Designing a nanobody against an Enterobacterales phage tail assembly protein

Target, the phage tail assembly protein: MQFTETGTLAYGVQHNGVIHRDFEIRLQTVGDEIEVVAEVGSDIVDANFTVHLLARTLLRLGSIPAEEITPELLKDNLIYEDYTALLKAGRGAKKKLMDMKNGSETTDSTASSSASSDSLKPTSDA

Starting nanobody, numbered sequentially along the chain: QVQLQESGGGLVQAGGSLRLSCAASGNSFGLNPMGWYRQAPGKEREFVAAILLAGFTKYADSVKGRFTISRDNAKNTVYLQMNSLKPEDTAVYYCASDAKLYWGQGTQVTVSS

The two are predicted to dock like this:
Amino acid sequence: MQFTETGTLAYGVQHNGVIHRDFEIRLQTVGDEIEVVAEVGSDIVDANFTVHLLARTLLRLGSIPAEEITPELLKDNLIYEDYTALLKAGRGAKKKLMDMKNGSETTDSTASSSASSDSLKPTSDA
Amino acid sequence: QVQLQESGGGLVQAGGSLRLSCAASGNSFGLNPMGWYRQAPGKEREFVAAILLAGFTKYADSVKGRFTISRDNAKNTVYLQMNSLKPEDTAVYYCASDAKLYWGQGTQVTVSS
Repeated sequence: MQFTETGTLAYGVQHNGVIHRDFEIRLQTVGDEIEVVAEVGSDIVDANFTVHLLARTLLRLGSIPAEEITPELLKDNLIYEDYTALLKAGRGAKKKLMDMKNGSETTDSTASSSASSDSLKPTSDA
Repeated sequence: QVQLQESGGGLVQAGGSLRLSCAASGNSFGLNPMGWYRQAPGKEREFVAAILLAGFTKYADSVKGRFTISRDNAKNTVYLQMNSLKPEDTAVYYCASDAKLYWGQGTQVTVSS
């Protein structure tokens, strides 16, 4: 089950001379926290910890290859307004999950592809 | 929007205990991390304690062994149990969530000698 939120960064992240703004972010899991603690320790209030979580949950950032969406890329290139936007987008993905449990659920896998035969919408309309 | 509301502050004698609560409302599902900060008169706001959904915690050195952070996810509430209170713990205590994206209004704790 994959709840995501999409959006467009106000400023974007520069990667190899190209600025990337379109993103998709998924829900954090307990596994993400465990792995980030293993990588950087348990200073869970440090912005470095938060950026590591963001790097794990960003499914897409423009056309940047997924393996190059790293904590270092984000630390070096993500300005504060966009950092805040990603945090808020994570809240949006959580709201979609909560809305499904309260009766705003998405349809089956066919509906995930059924916005039309020519284009697909996010899972927000069920 | 998320709203955080602290409670449980007050006046207590040195050596006493208090339990702070921070109730979250609005779009409050899955707030993470949750934490406590404090600000004494004339000082900068400082970190006290934080907790993740997975149960990892961090404490400031000045409160280790005396304060315990916990959370009740069913109630969307985080707690700070404060034992062996000292006059130096006197401050306004603030709840914060989601990497300090959201803040409460604060609750006063005063520890008298």

All structures and binding effects here were computed rather than measured, and may be mistaken.

1. N32E, in the nanobody's CDR1, left predicted affinity about level. N32 had hydrogen-bonded to target E33, whereas the glutamate lay against target R91. The backbone of binder L53 gained a hydrogen bond to target E33, perhaps offsetting CDR1 backbone bonds lost at target R91. The starting sequence remained the working design.

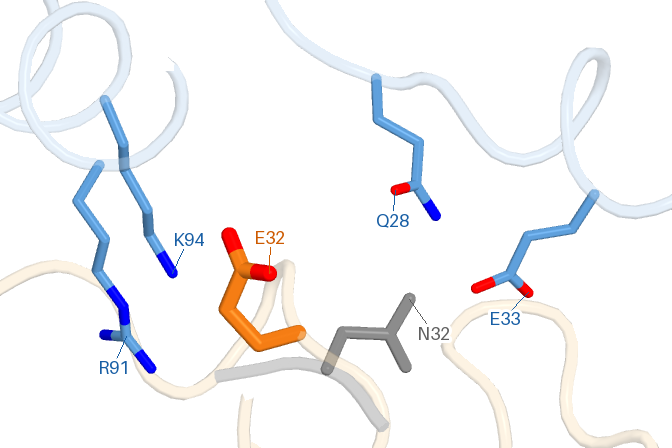
N32E near target Q28, E33, R91 and K94, with the old side chain gray, the new one orange and target residues blue. The close-ups each come from a single predicted structure, whose polar contacts are dashed; the text counts only contacts that most of the models share.

2. G30F and P33I in CDR1, with A99L in CDR3, weakened the modelled interaction. The G30 backbone had bonded to target R91 and K94, while binder P33 and A99 made only glancing contacts. The variant could not be placed reliably, so contacts did not explain the decline.

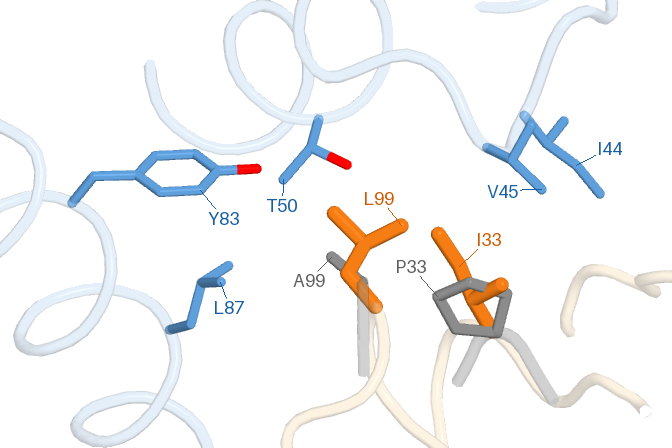
A99L and P33I with target I44, V45, T50, Y83 and L87.

3. L52G, in CDR2, raised predicted affinity. Leucine had rested against target E33, I44 and F49, and glycine hardly reached them. However, binder P33 now met target I44, while binder F56 and the L53 backbone engaged target E33. Removing leucine may have let these neighbors settle closer. This variant became the working design.

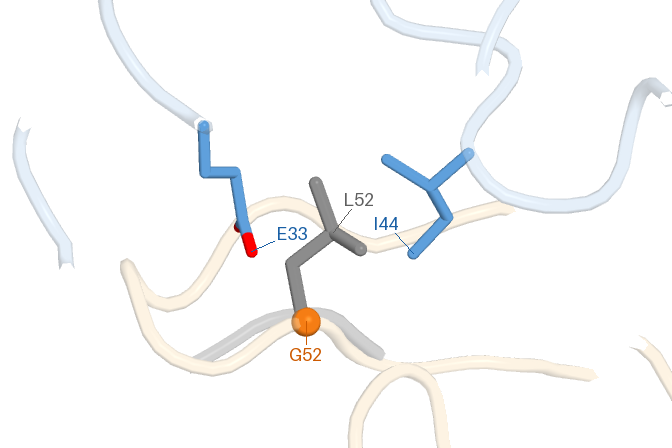
L52G beside target E33 and I44, with the old binder laid onto the new pose.

4. L53P in CDR2 and L101F in CDR3 were together expected to hurt greatly. L53 had made a backbone hydrogen bond to target E33, and L101 had leaned on target L87 and K88. Proline lacks a backbone NH and phenylalanine needs more room, but without a dependable pose neither explanation could be checked.

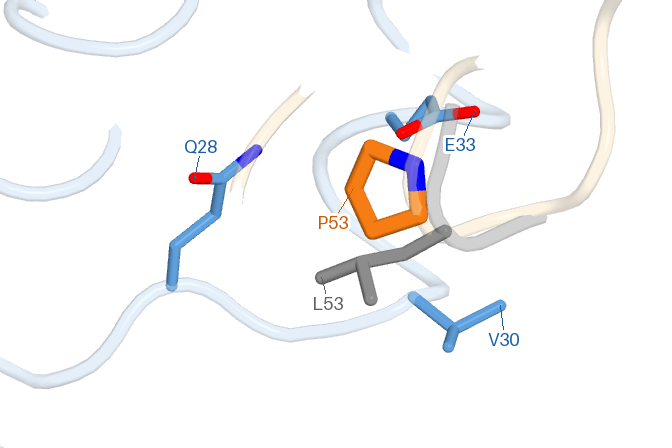
L53P near target Q28, V30 and E33, with the variant laid onto the earlier design's pose.

5. With N32L in CDR1 and F56K in CDR2, predicted affinity fell sharply. Leucine could not reproduce asparagine's hydrogen bond to target E33, and lysine put a charge where a ring had covered target E33, I34 and V37. Either might have mattered, as no credible binding arrangement emerged to distinguish them.

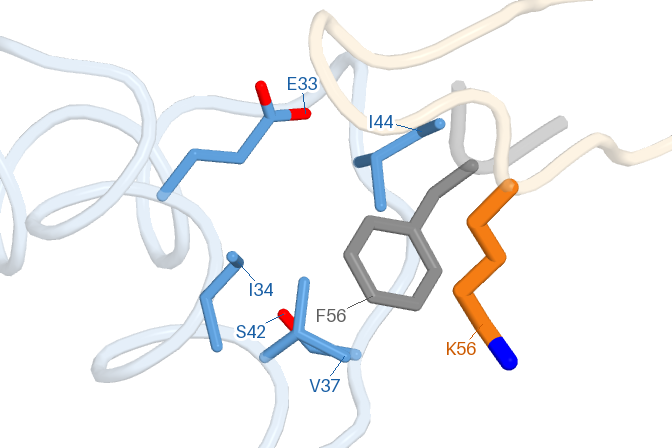
F56K with target E33, I34, V37, S42 and I44.

6. N27W in CDR1 and D98Y in CDR3 made the modelled interaction much weaker. Both original residues had held target R91, N27 through hydrogen bonds and D98 through a salt bridge. Exchanging these polar partners for large aromatics was a plausible cause, although the variant's placement was uncertain.

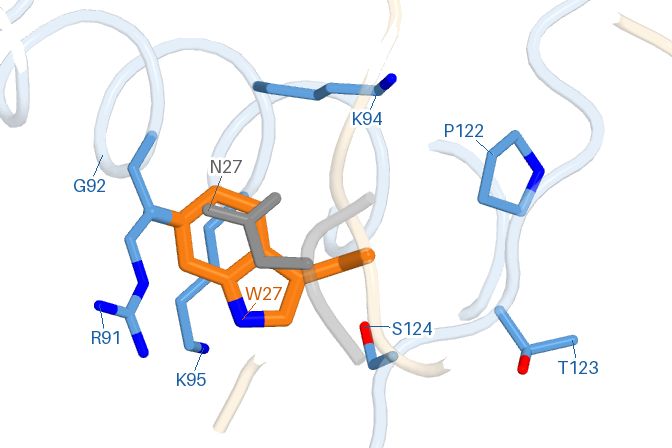
N27W with nearby target residues, including R91, K94 and K95.

7. S28T and G30F in CDR1, with A99G in CDR3, lowered predicted affinity. The new ring reached target L27 and K94, but binder position 99 left target T50, and binder F29 lost its backbone bond to target R91. The added packing apparently did not repay these losses.

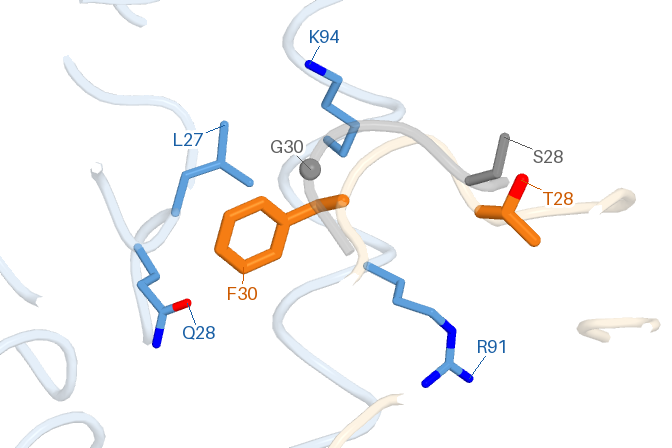
G30F and S28T near target L27, Q28, R91 and K94.

8. G30Y in CDR1 and F56A in CDR2 were expected to hurt substantially. In a shifted pose, tyrosine met target Q28, G90 and K94. Alanine made a backbone bond to target E33 but gave up the ring's contacts with target I34 and V37. Uncovering that hydrophobic patch may have contributed, though the edits were not separated.

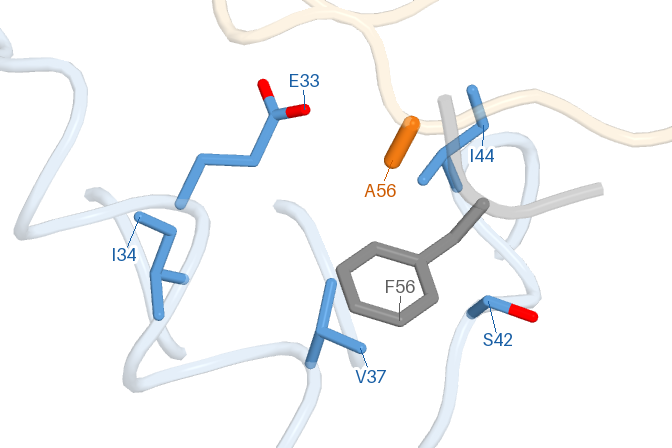
F56A with target E33, I34, V37, S42 and I44.

9. G52T in CDR2, with D98E and Y102D in CDR3, strengthened the modelled interaction. Threonine hydrogen-bonded to target E33 and fitted against target I44 and F49, suggesting that a small, partly polar side chain suited this mixed surface. Binder E98 kept the salt bridge to target R91, binder D102 added another, and binder S97 contributed a hydrogen bond, although CDR1 lost backbone bonds. No edit could be credited alone, and all three entered the working design.

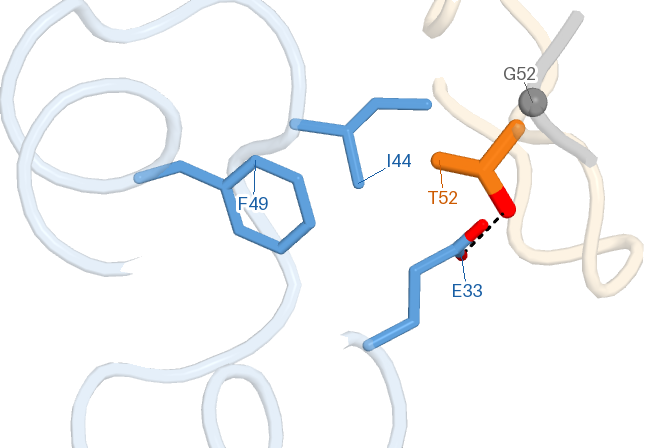
G52T beside target E33, I44 and F49.

10. F29Q, in CDR1, caused a large fall in predicted affinity. Phenylalanine had lain against target K94 and M98, and glutamine kept only the latter contact. Binder P33 also parted from target I44, and binder S97 lost its bond to target R91. A polar amide was probably a poor substitute for the ring's nonpolar face.

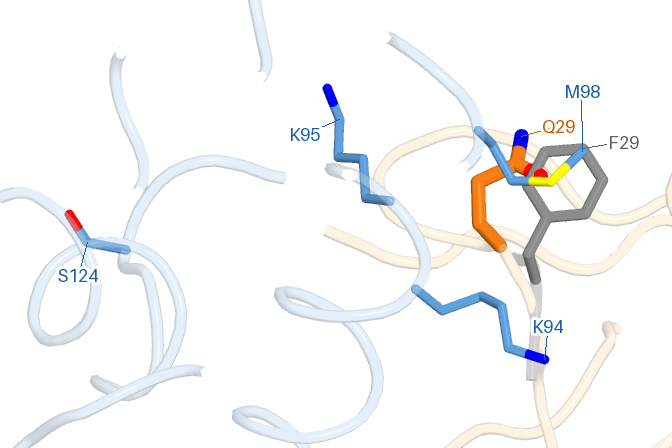
F29Q with target K94, K95, M98 and S124.

11. L53P, this time alone, weakened the modelled interaction. The backbone hydrogen bond to target E33 disappeared, consistent with proline's inability to donate one. The pose also moved, drawing binder F29 away from target K94 and M98.

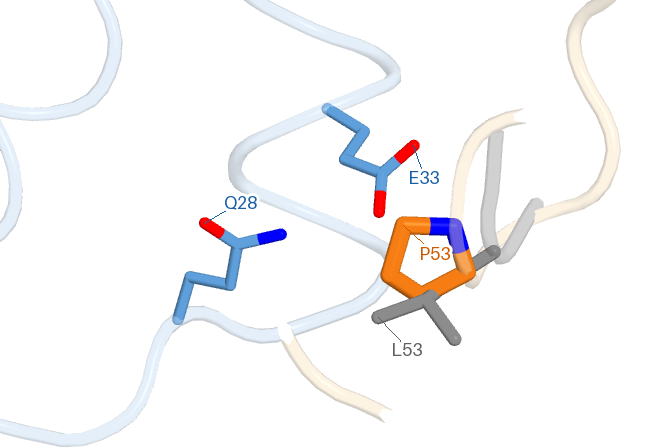
L53P beside target Q28 and E33.

12. I51L, in CDR2, was expected to make little difference. Both isomers merely grazed target I44, so their branching probably mattered little to the interface. The edit was not kept.

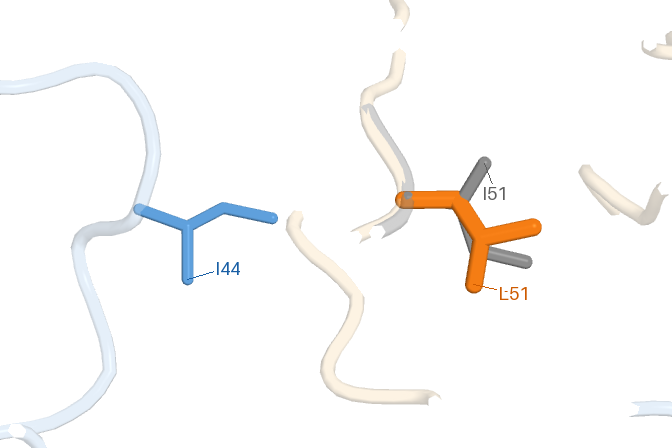
I51L near target I44, with the old binder laid onto the new pose.

13. G26N, in CDR1, left predicted affinity essentially unchanged. Neither residue made a lasting contact with the target, which likely explained the tolerance. The working design retained glycine.

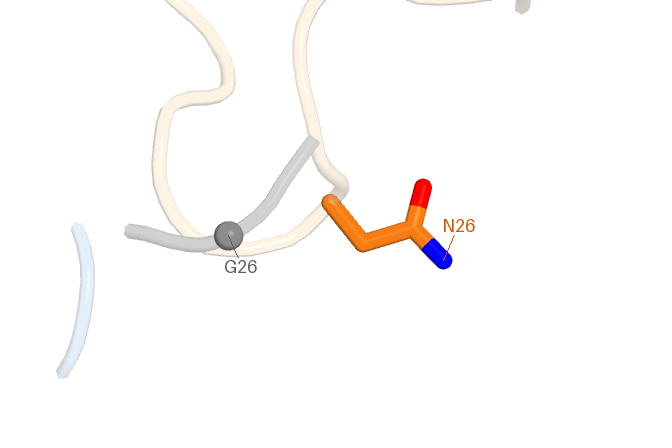
G26N, with the old binder laid onto the new pose and no target residue close enough to draw.

14. L101A, in CDR3, made the modelled interaction far weaker. Leucine had sat against T84 and L87 on a target helix, and the alanine variant had no trustworthy pose. A methyl group was probably too short to anchor the loop there.

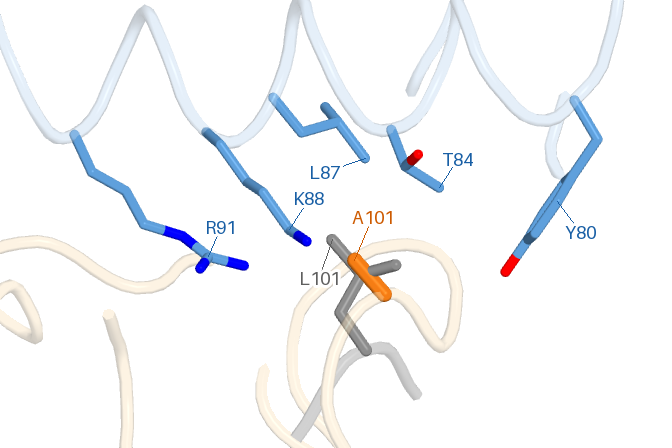
L101A with target Y80, T84, L87, K88 and R91.

15. G30F, on its own, was expected to hurt. Glycine had only brushed target K94, while phenylalanine made a backbone hydrogen bond to it, so the contacts did not account for the result. CDR1 may have benefited from glycine's flexibility or small size.

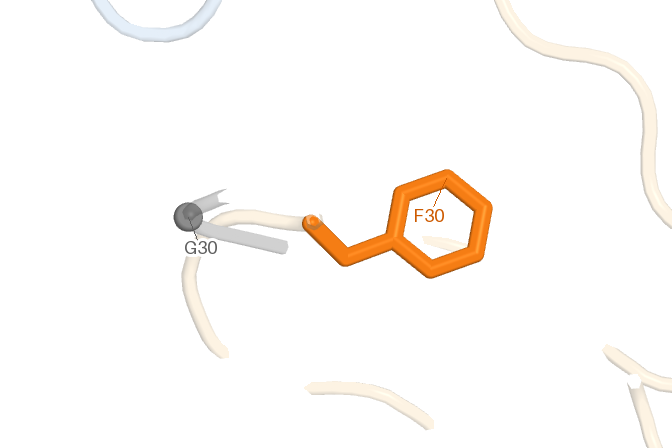
G30F, with no target residue close enough to draw.

16. With F29Q in CDR1 and L101I in CDR3, predicted affinity dropped steeply. Glutamine again lost the contact with target K94, while isoleucine preserved those with target T84 and L87. F29Q had caused a large fall alone and could have sufficed here.

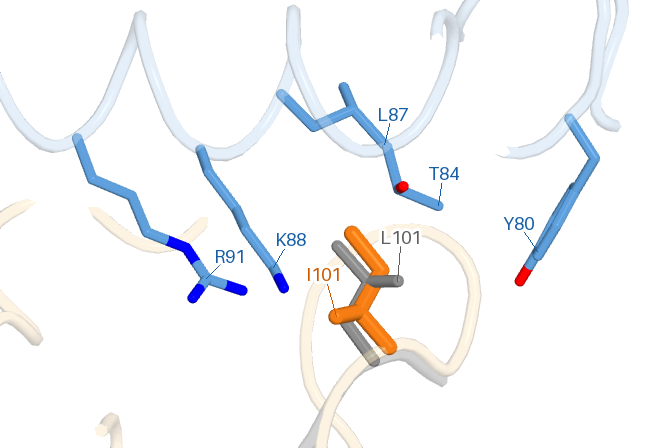
L101I with target Y80, T84, L87, K88 and R91.

17. S28T in CDR1, paired with L101I, weakened the modelled interaction. Neither serine nor threonine engaged the target consistently, and isoleucine kept leucine's partners. Binder E98 even gained a contact with target L87, leaving the decline unexplained.

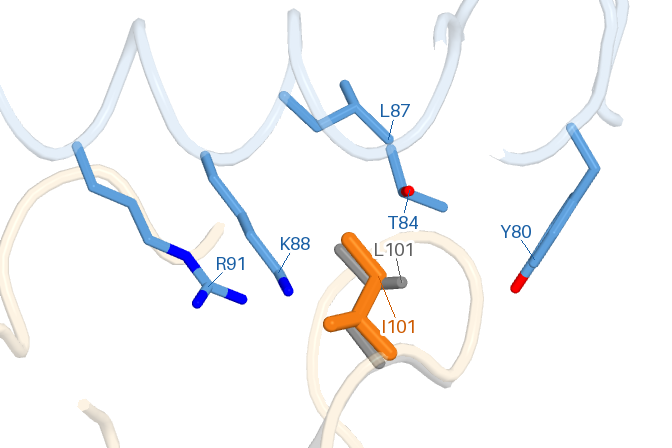
L101I beside target Y80, T84, L87, K88 and R91.

18. T57R in CDR2, paired with L101I, lowered predicted affinity. Threonine had skimmed target S42 and I44, and arginine only skimmed the latter. Isoleucine held its contacts, but the pose shifted and binder S97 lost its hydrogen bond to target R91, a possible source of the cost.

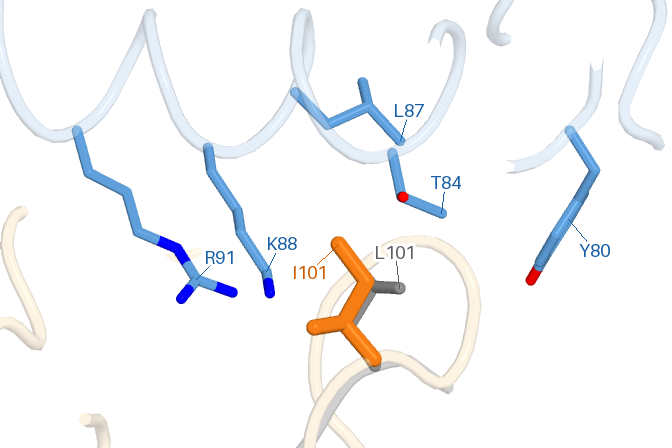
L101I near target Y80, T84, L87, K88 and R91.

19. N32F in CDR1, paired with L101I, raised predicted affinity. Asparagine's hydrogen bonds to target Q28 and E33 gave way to a ring nestled among target I25, T50, L53, L54 and L87, while isoleucine touched target T84, L87 and K88. The pose shifted, bringing binder L31 onto target L27 and taking binder F29 off target K94 and M98. Filling a largely hydrophobic pocket was a plausible explanation, but N32F was never tried alone. Both edits entered the working design.

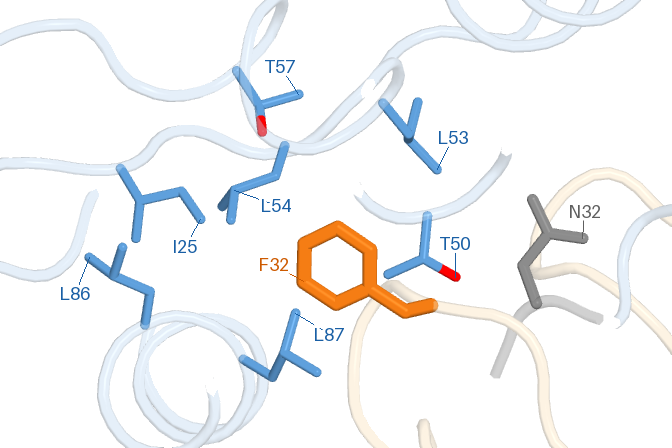
N32F among target I25, T50, L53, L54, T57, L86 and L87.

The best design overall was variant 19, with a much stronger modelled interaction than the start and a confidently predicted interface. It carried N32F, L52T (by way of glycine), D98E, L101I and Y102D.

Final nanobody: QVQLQESGGGLVQAGGSLRLSCAASGNSFGLFPMGWYRQAPGKEREFVAAITLAGFTKYADSVKGRFTISRDNAKNTVYLQMNSLKPEDTAVYYCASEAKIDWGQGTQVTVSS

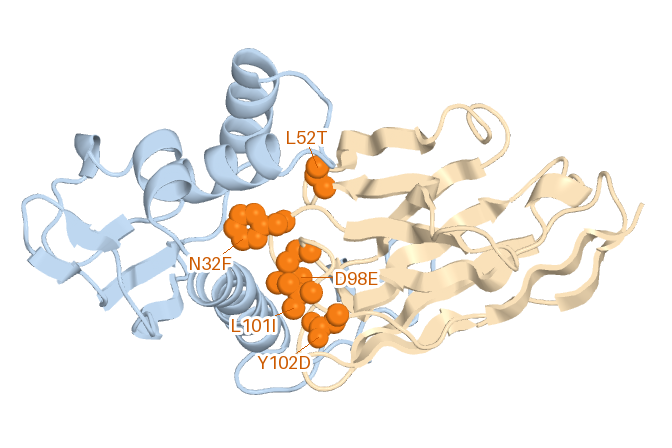
The whole final complex, with the target pale blue, the binder pale orange and side chains that differ from the start as orange spheres.

Against this target, the predictions favored hydrophobic packing supported by well-placed polar bonds. The preferred binder had an aromatic ring at position 32 in the pocket around target L53 and L54, another at 56 over target I34 and V37, and a branched aliphatic side chain at 101 against target T84 and L87. Target E33 was served by a small hydrogen-bonding residue at binder position 52 and the adjoining backbone. Target R91 was met by acidic residues at binder positions 98 and 102, supported by binder S97. Several of these features arrived together, so their separate contributions remained uncertain.

The predictions disfavored proline at binder position 53, alanine at 101 and bulky aromatics at 30, as well as glutamine at 29 while that ring contacted the target. Combinations that removed the ring at binder position 56 or the charge at 98 were also expected to hurt greatly.